# Recognition of a Cupin Sheet by a Helical Minibinder

An exposed β-sheet poses a mixed chemical problem: a partner must cover its nonpolar side chains while accommodating the polar groups of the bordering loops. The target here, a cupin type-2 domain-containing protein, presented such a surface to a 73-residue minibinder. No assay was performed; every structure and every effect on binding was a computational prediction.

Target sequence: MATTARASVQHEDEQVRVTRWDFEPGARTGRHAHEYAYVVVPVVDGRISAIAPDGSVTESHLRAGESYARPAGAEHDVVNGGSSWLAFVEIELKGAPATATTPTPAPVPPGP

Starting binder: MTEEEVLAELSPEDRAIYDGMSPAQKRGFIAFRRAGKGSRHFNDFFVAFFAALSDRTARALARIAEQVAEEQR

Modelled complex:
Amino acid sequence: MATTARASVQHEDEQVRVTRWDFEPGARTGRHAHEYAYVVVPVVDGRISAIAPDGSVTESHLRAGESYARPAGAEHDVVNGGSSWLAFVEIELKGAPATATTPTPAPVPPGP
Amino acid sequence: MTEEEVLAELSPEDRAIYDGMSPAQKRGFIAFRRAGKGSRHFNDFFVAFFAALSDRTARALARIAEQVAEEQR
């Protein structure tokens, strides 16, 4: 049976919201849209699948300590596609800069 | 990596911004950078981000980043 990933808000104020997500194998967030740009900080290595509203799926490999950022507007359901527990911290940026995005050294993985 | 190593990776422009941060903002930036090895590639963004945080928010992020770093070991 598919399970729901566990979300736990670690901190929220007018500048950020920090949420920890924990996933048993196969657990999923459910479809959601990101109002804010956000930073993902993986706690452990793992594999996720991001399912877009049109049903398309993008797989990503997370590495502990390899953080990344994503712009606002992503809409997806995120699934732990691995065989072990997965966790990451998500930092939503309520006042993110409106102009230039910071370049990345490699393609930014989709979601969570 | 040490605080000195983190700072050595900053461009002169980013280092100037860092030097103007409050102690809370500096703690948050260093903790976040140490928890995220790959984040050195985003130093321009994260320096600007932490420099814009209130001290309260920066302290909260520092605490969380430090906790994550402990779990990564």
């Amino acid at each position: 049976m598919a399970t729901t990933a566990r979300a736990s808000v670690q901190h929220e104020d007018e500048q950020v919201r920090v949420t920890r997500w924990d996933f048993e194998p196969g657990a999923r967030t459910g479809r959601h849209a990101h109002e804010y740009a956000y930073v993902v900080v993986p706690v452990v290595d793992g594999r996720i699948s991001a399912i877009a509203p049109d049903g398309s799926v993008t797989e990503s490999h997370l590495r502990a300590g390899e953080s990344y950022a994503r712009p606002a507007g992503a809409e997806h359901d995120v699934v732990n596609g691995g065989s072990s527990w997965l966790a990451f911290v998500e930092i939503e940026l309520k006042g993110a800069p409106a102009t230039a995005t910071t370049p990345t050294p490699a393609p930014v993985p989709p979601g969570p | 990596m040490t605080e000195e190593e983190v700072l050595a990776e900053l461009s002169p422009e980013d280092r100037a911004i860092y030097d103007g941060m409050s102690p809370a903002q500096k703690r948050g930036f260093i903790a976040f950078r140490r928890a995220g090895k790959g984040s050195r590639h985003f130093n321009d963004f994260f320096v600007a981000f932490f420099a814009a945080l209130s001290d309260r928010t920066a302290r909260a992020l520092a605490r969380i980043a430090e906790q994550v770093a402990e779990e990564q070991r």

Each mutant was compared with the working design, the best variant up to that point.

## A16R

Were the binder to take on A16R, no change in binding would be expected. Neither alanine nor arginine at this helix 2 position kept a contact with the target, and Ala16 stayed.

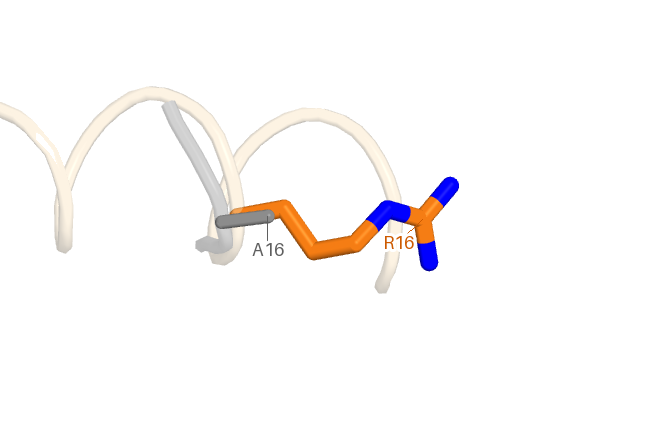
A16R, with no target residue near enough to draw; close-ups show the old side chain in gray, the new in orange and target residues in blue. Each close-up shows one of several predicted models, with close polar atoms joined by dashes; only those that persist from model to model count as bonds in the text.

## F45V

F45V was predicted to be affinity-neutral. In helix 4, valine gave up the packing of Phe45 against target Leu93, while binder Leu61 and Val68 reached target Val16 and Val89, respectively, perhaps in compensation. Phe45 was retained.

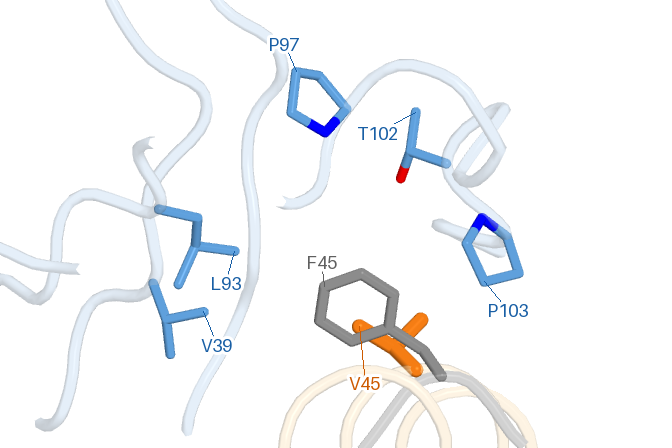
F45V with target Val39, Leu93, Pro97, Thr102 and Pro103.

## G36S+K37P

With G36S+K37P, modelled binding appeared greatly enhanced. In this binder loop, Gly36 had only grazed the target, whereas Ser36 hydrogen-bonded to target Ser67. Pro37 rested on target Gly65, whose backbone hydrogen bond passed from binder Lys37 to Gly38, and binder Ser39 bonded to the Ser67 backbone. Binder Phe32 exchanged target Ile91 for Ser67.

Replacing glycine and introducing proline may have stiffened the loop in a complementary shape, although neither substitution was tested alone. Both entered the working design.

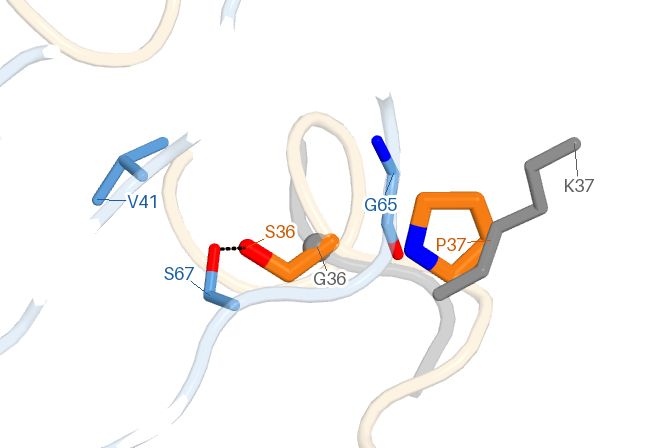
G36S+K37P with target Val41, Gly65 and Ser67.

## H41Y+E71R

The model indicated that H41Y+E71R weakened the interface. Loop residue Tyr41 lay against target Pro105, where histidine had merely brushed Ala106. In helix 5, Arg71 still touched target Val43 but replaced the salt bridge to target Arg20 with a like charge, a plausible penalty. Binder Phe45 also lost contact with target Val39 and Ala69. The pair was set aside.

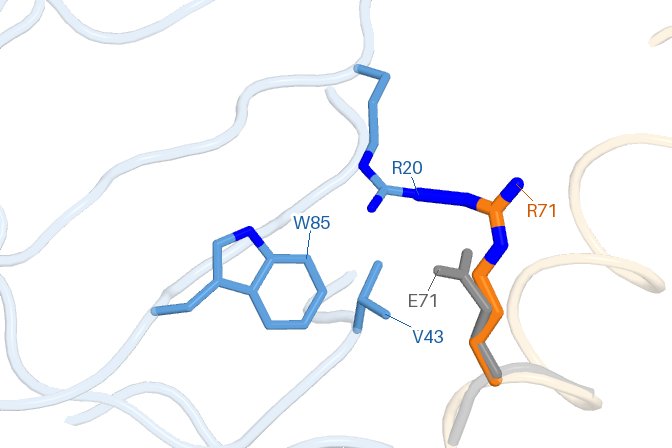
E71R with target Arg20, Val43 and Trp85.

## F42L

On taking up F42L, the binder was predicted to bind better. This loop position kept its contact with target Tyr68 and released Pro105. Binder Phe32 returned from target Ser67 to Ile91, while binder Phe45 and Leu61 left target Ala69 and Ile91. The smaller hydrophobe may have fitted more easily, but the contacts offered no clear explanation. Leu42 was carried forward.

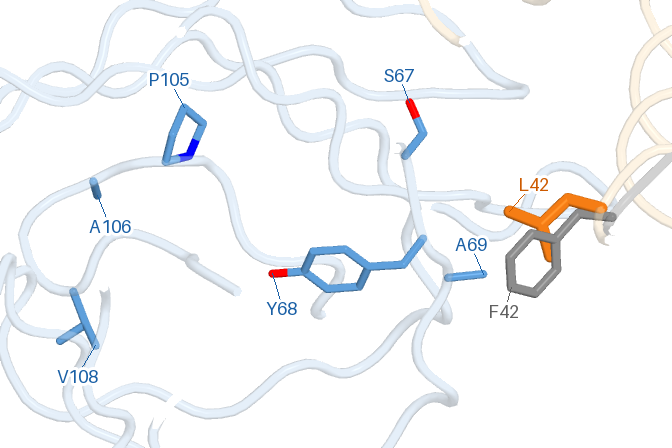
F42L with target Ser67, Tyr68, Ala69 and Pro105.

## R56S+Q72M

R56S+Q72M was computed to be affinity-reducing. Both ends of helix 5 lost polar interactions: Ser56 lacked the salt bridge from Arg56 to target Glu14, and Met72, though lying against target Val43 and Ala64, lacked glutamine's hydrogen bond to the Pro42 backbone. This mutant could not separate the effects, and it was dropped.

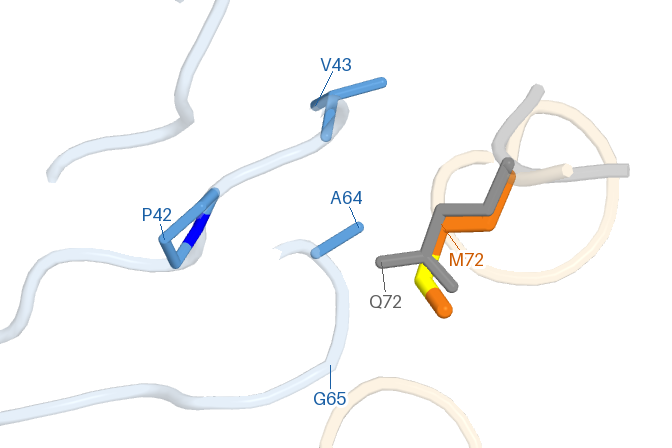
Q72M with target Pro42, Val43, Ala64 and Gly65.

## D44R

In the presence of D44R, predicted binding appeared unaffected. Neither side chain at this helix 4 position engaged the target steadily, which probably explained the tolerance of a reversed charge. Asp44 remained.

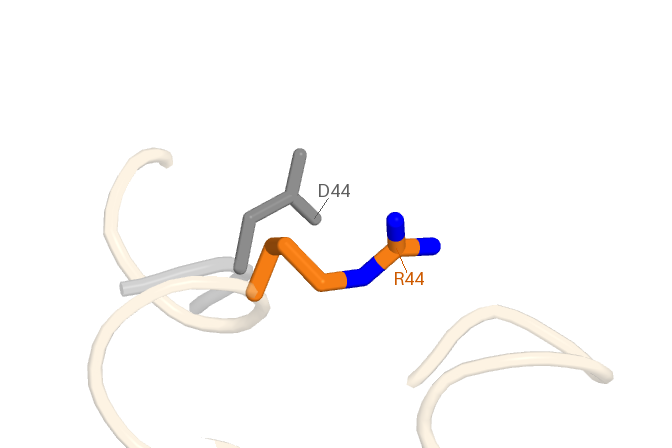
D44R, with no target residue close enough to show.

## Q72R

According to the model, Q72R weakened the interface. Arginine reached target Ala64 but surrendered both the Val43 contact and the hydrogen bond to the Pro42 backbone. Although a capable donor, it was perhaps too long for that geometry. Gln72 was kept.

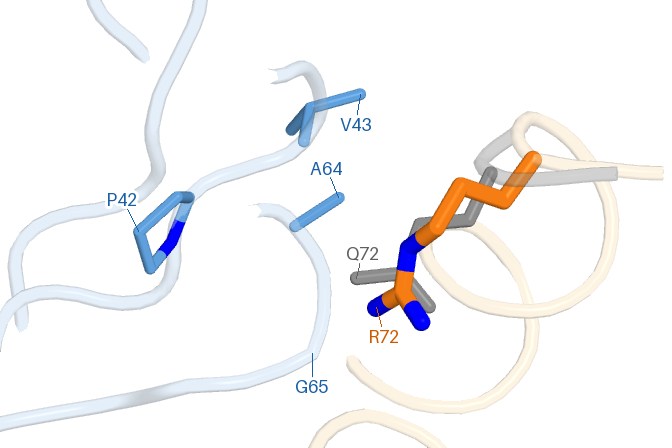
Q72R with target Pro42, Val43, Ala64 and Gly65.

## R56K

Introducing R56K was expected to bring no change in binding. Lysine preserved the charge but only skimmed target Asp13, and the salt bridge to Glu14 disappeared. That ion pair therefore seemed to contribute little. The working design was unchanged.

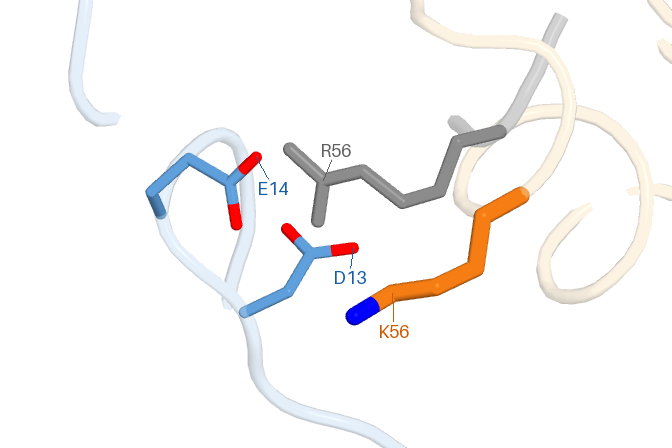
R56K with target Asp13 and Glu14.

## S36T+R56N

The prediction classed S36T+R56N as affinity-reducing. Thr36 pressed against target Ser67 without serine's hydrogen bond, although binder Ser39 gained one to that residue. Asn56 lost the bridge to target Glu14. The tolerance of R56K cast suspicion on threonine's added methyl group, but asparagine also removed a charge, so the cause remained open. Neither was kept.

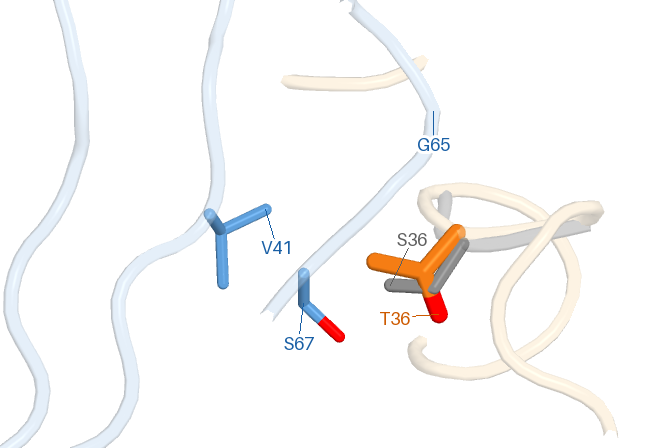
S36T with target Val41, Gly65 and Ser67, the old binder superimposed on the new pose.

## A35Y

With A35Y, modelled binding appeared sharply diminished. Ala35 in helix 3 had scarcely met target Gly65; tyrosine lay on Val41 and hydrogen-bonded to the Pro42 backbone. Binder Gln72 moved its own bond from target Pro42 to the Val43 backbone. The large ring may thus have bought its contacts by disturbing a better arrangement. Ala35 stayed.

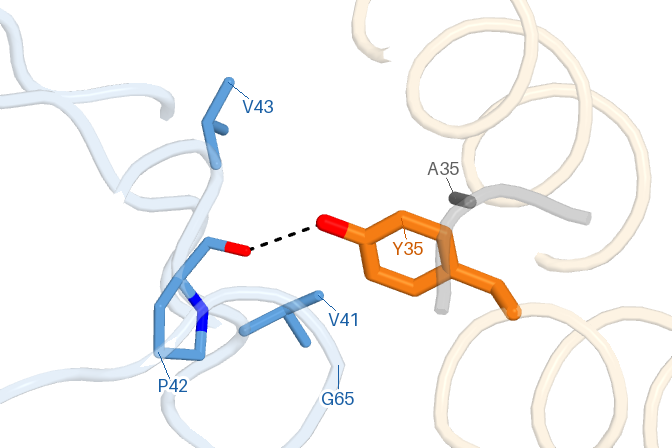
A35Y with target Val41, Pro42, Val43 and Gly65.

## G38F+F45M

In the model, G38F+F45M left the interface about as strong as before. Phe38 preserved the backbone bond to target Gly65 and added packing against Arg63, Gly65 and Glu66. Met45 traded target Val39 and Leu93 for Ala69. The effects may have cancelled or each been small, and neither substitution was adopted.

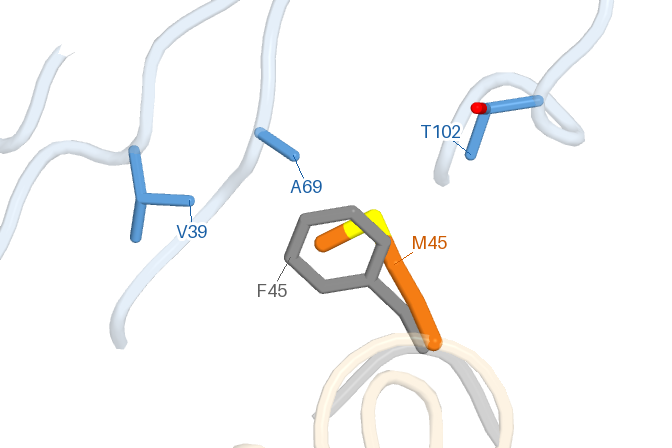
F45M with target Val39, Ala69 and Thr102, the old binder superimposed on the new pose.

## F46E

Were the binder to carry F46E, the predicted result would be weaker binding. Phe46 in helix 4 had covered target Val39, whereas glutamate found no lasting partner, and binder Leu42 slid from target Tyr68 to Ser67. A carboxylate presumably suited this nonpolar patch poorly. Phe46 was retained.

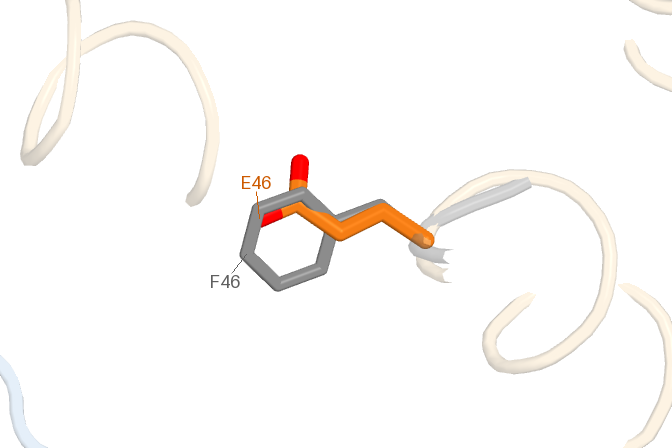
F46E, the old binder superimposed on the new pose, with no target residue near enough to draw.

## Q72M

Q72M alone was computed to be affinity-reducing. Methionine again touched target Val43 and Ala64 without bonding to the Pro42 backbone. Together with Q72R, this suggested that extra packing could not replace the amide's hydrogen bond. It also meant that Q72M might account for the earlier R56S+Q72M result. Gln72 stayed.

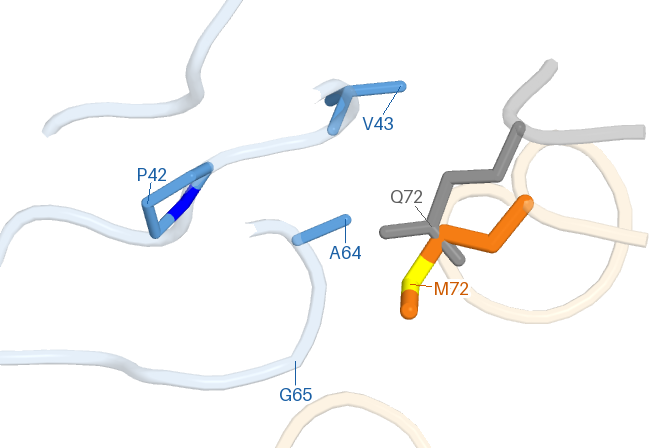
Q72M alone, with target Pro42, Val43, Ala64 and Gly65.

## L42Q

In the presence of L42Q, predicted binding appeared diminished. Glutamine made only glancing contacts where leucine had rested on target Tyr68. Among other shifts, binder Phe45 lost target Val39 and Leu93, and binder Leu61 replaced Phe32 on target Ile91. The position seemed to favor a nonpolar side chain, and Leu42 remained.

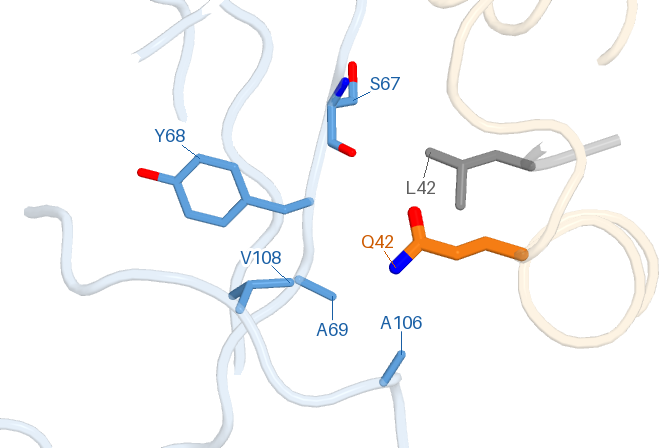
L42Q with target Ser67, Tyr68, Ala69, Ala106 and Val108.

## V68F+E71L

The model indicated that V68F+E71L severely weakened the interface. In helix 5, Phe68 extended valine's contact with target Val43 to Val41 and Val89, while Leu71 lost the salt bridge to target Arg20 and most contact with Val43. Crowding by the ring, loss of the ion pair, or both could have been responsible. The pair was discarded.

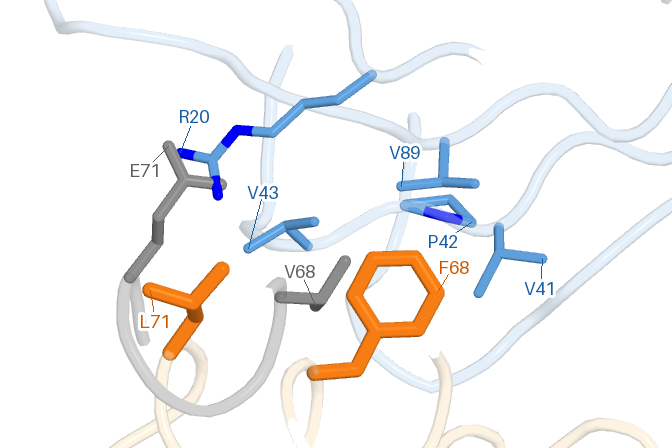
V68F+E71L with target Arg20, Val41, Pro42, Val43 and Val89.

## F32M

Introducing F32M was predicted to improve binding. In helix 3, methionine kept the contact with target Ile91 and relinquished Val41, while binder Leu61 also settled against Ile91. The flexible chain may have made room that the rigid ring had denied. Met32 was adopted.

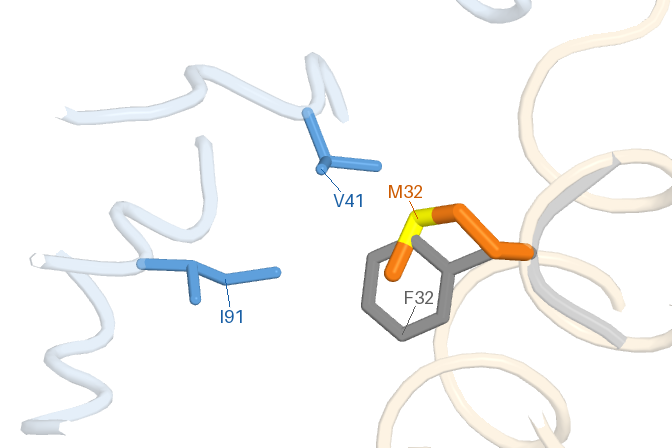
F32M with target Val41 and Ile91.

## The resulting design

The best variant carried F32M+G36S+K37P+F42L. It was predicted to bind far better than the starting binder, and its interface was modelled with confidence.

Final sequence: MTEEEVLAELSPEDRAIYDGMSPAQKRGFIAMRRASPGSRHLNDFFVAFFAALSDRTARALARIAEQVAEEQR

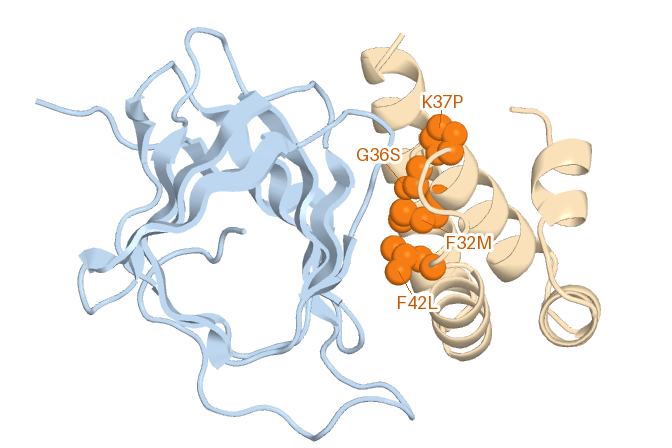
The final complex, with the target in pale blue, the binder in pale orange and side chains differing from the start as orange spheres.

## What the site asks of a binder

The predictions favored nonpolar cover for the target's strands: binder Met32 and Leu61 on Ile91, Leu42 on Tyr68, and Phe46 on Val39. Methionine at 32 and leucine at 42 each outperformed phenylalanine, while position 45 tolerated a smaller hydrophobe. Binder Phe49 and Ile64 extended this cover, and Ala52, Ser54 and Thr57 hydrogen-bonded to target Gln15, though none of these was varied.

At the rim, the predictions favored precisely placed polar groups: a binder loop containing Ser36 and Pro37 against target Gly65 and Ser67, the Gln72 amide on the target's Pro42 backbone, and probably an acid at 71 facing target Arg20, although that position was only changed in pairs. They argued against a bulky ring at binder position 35, polar replacements at 42 or 46, and giving up the hydrogen bond at 72 for more packing.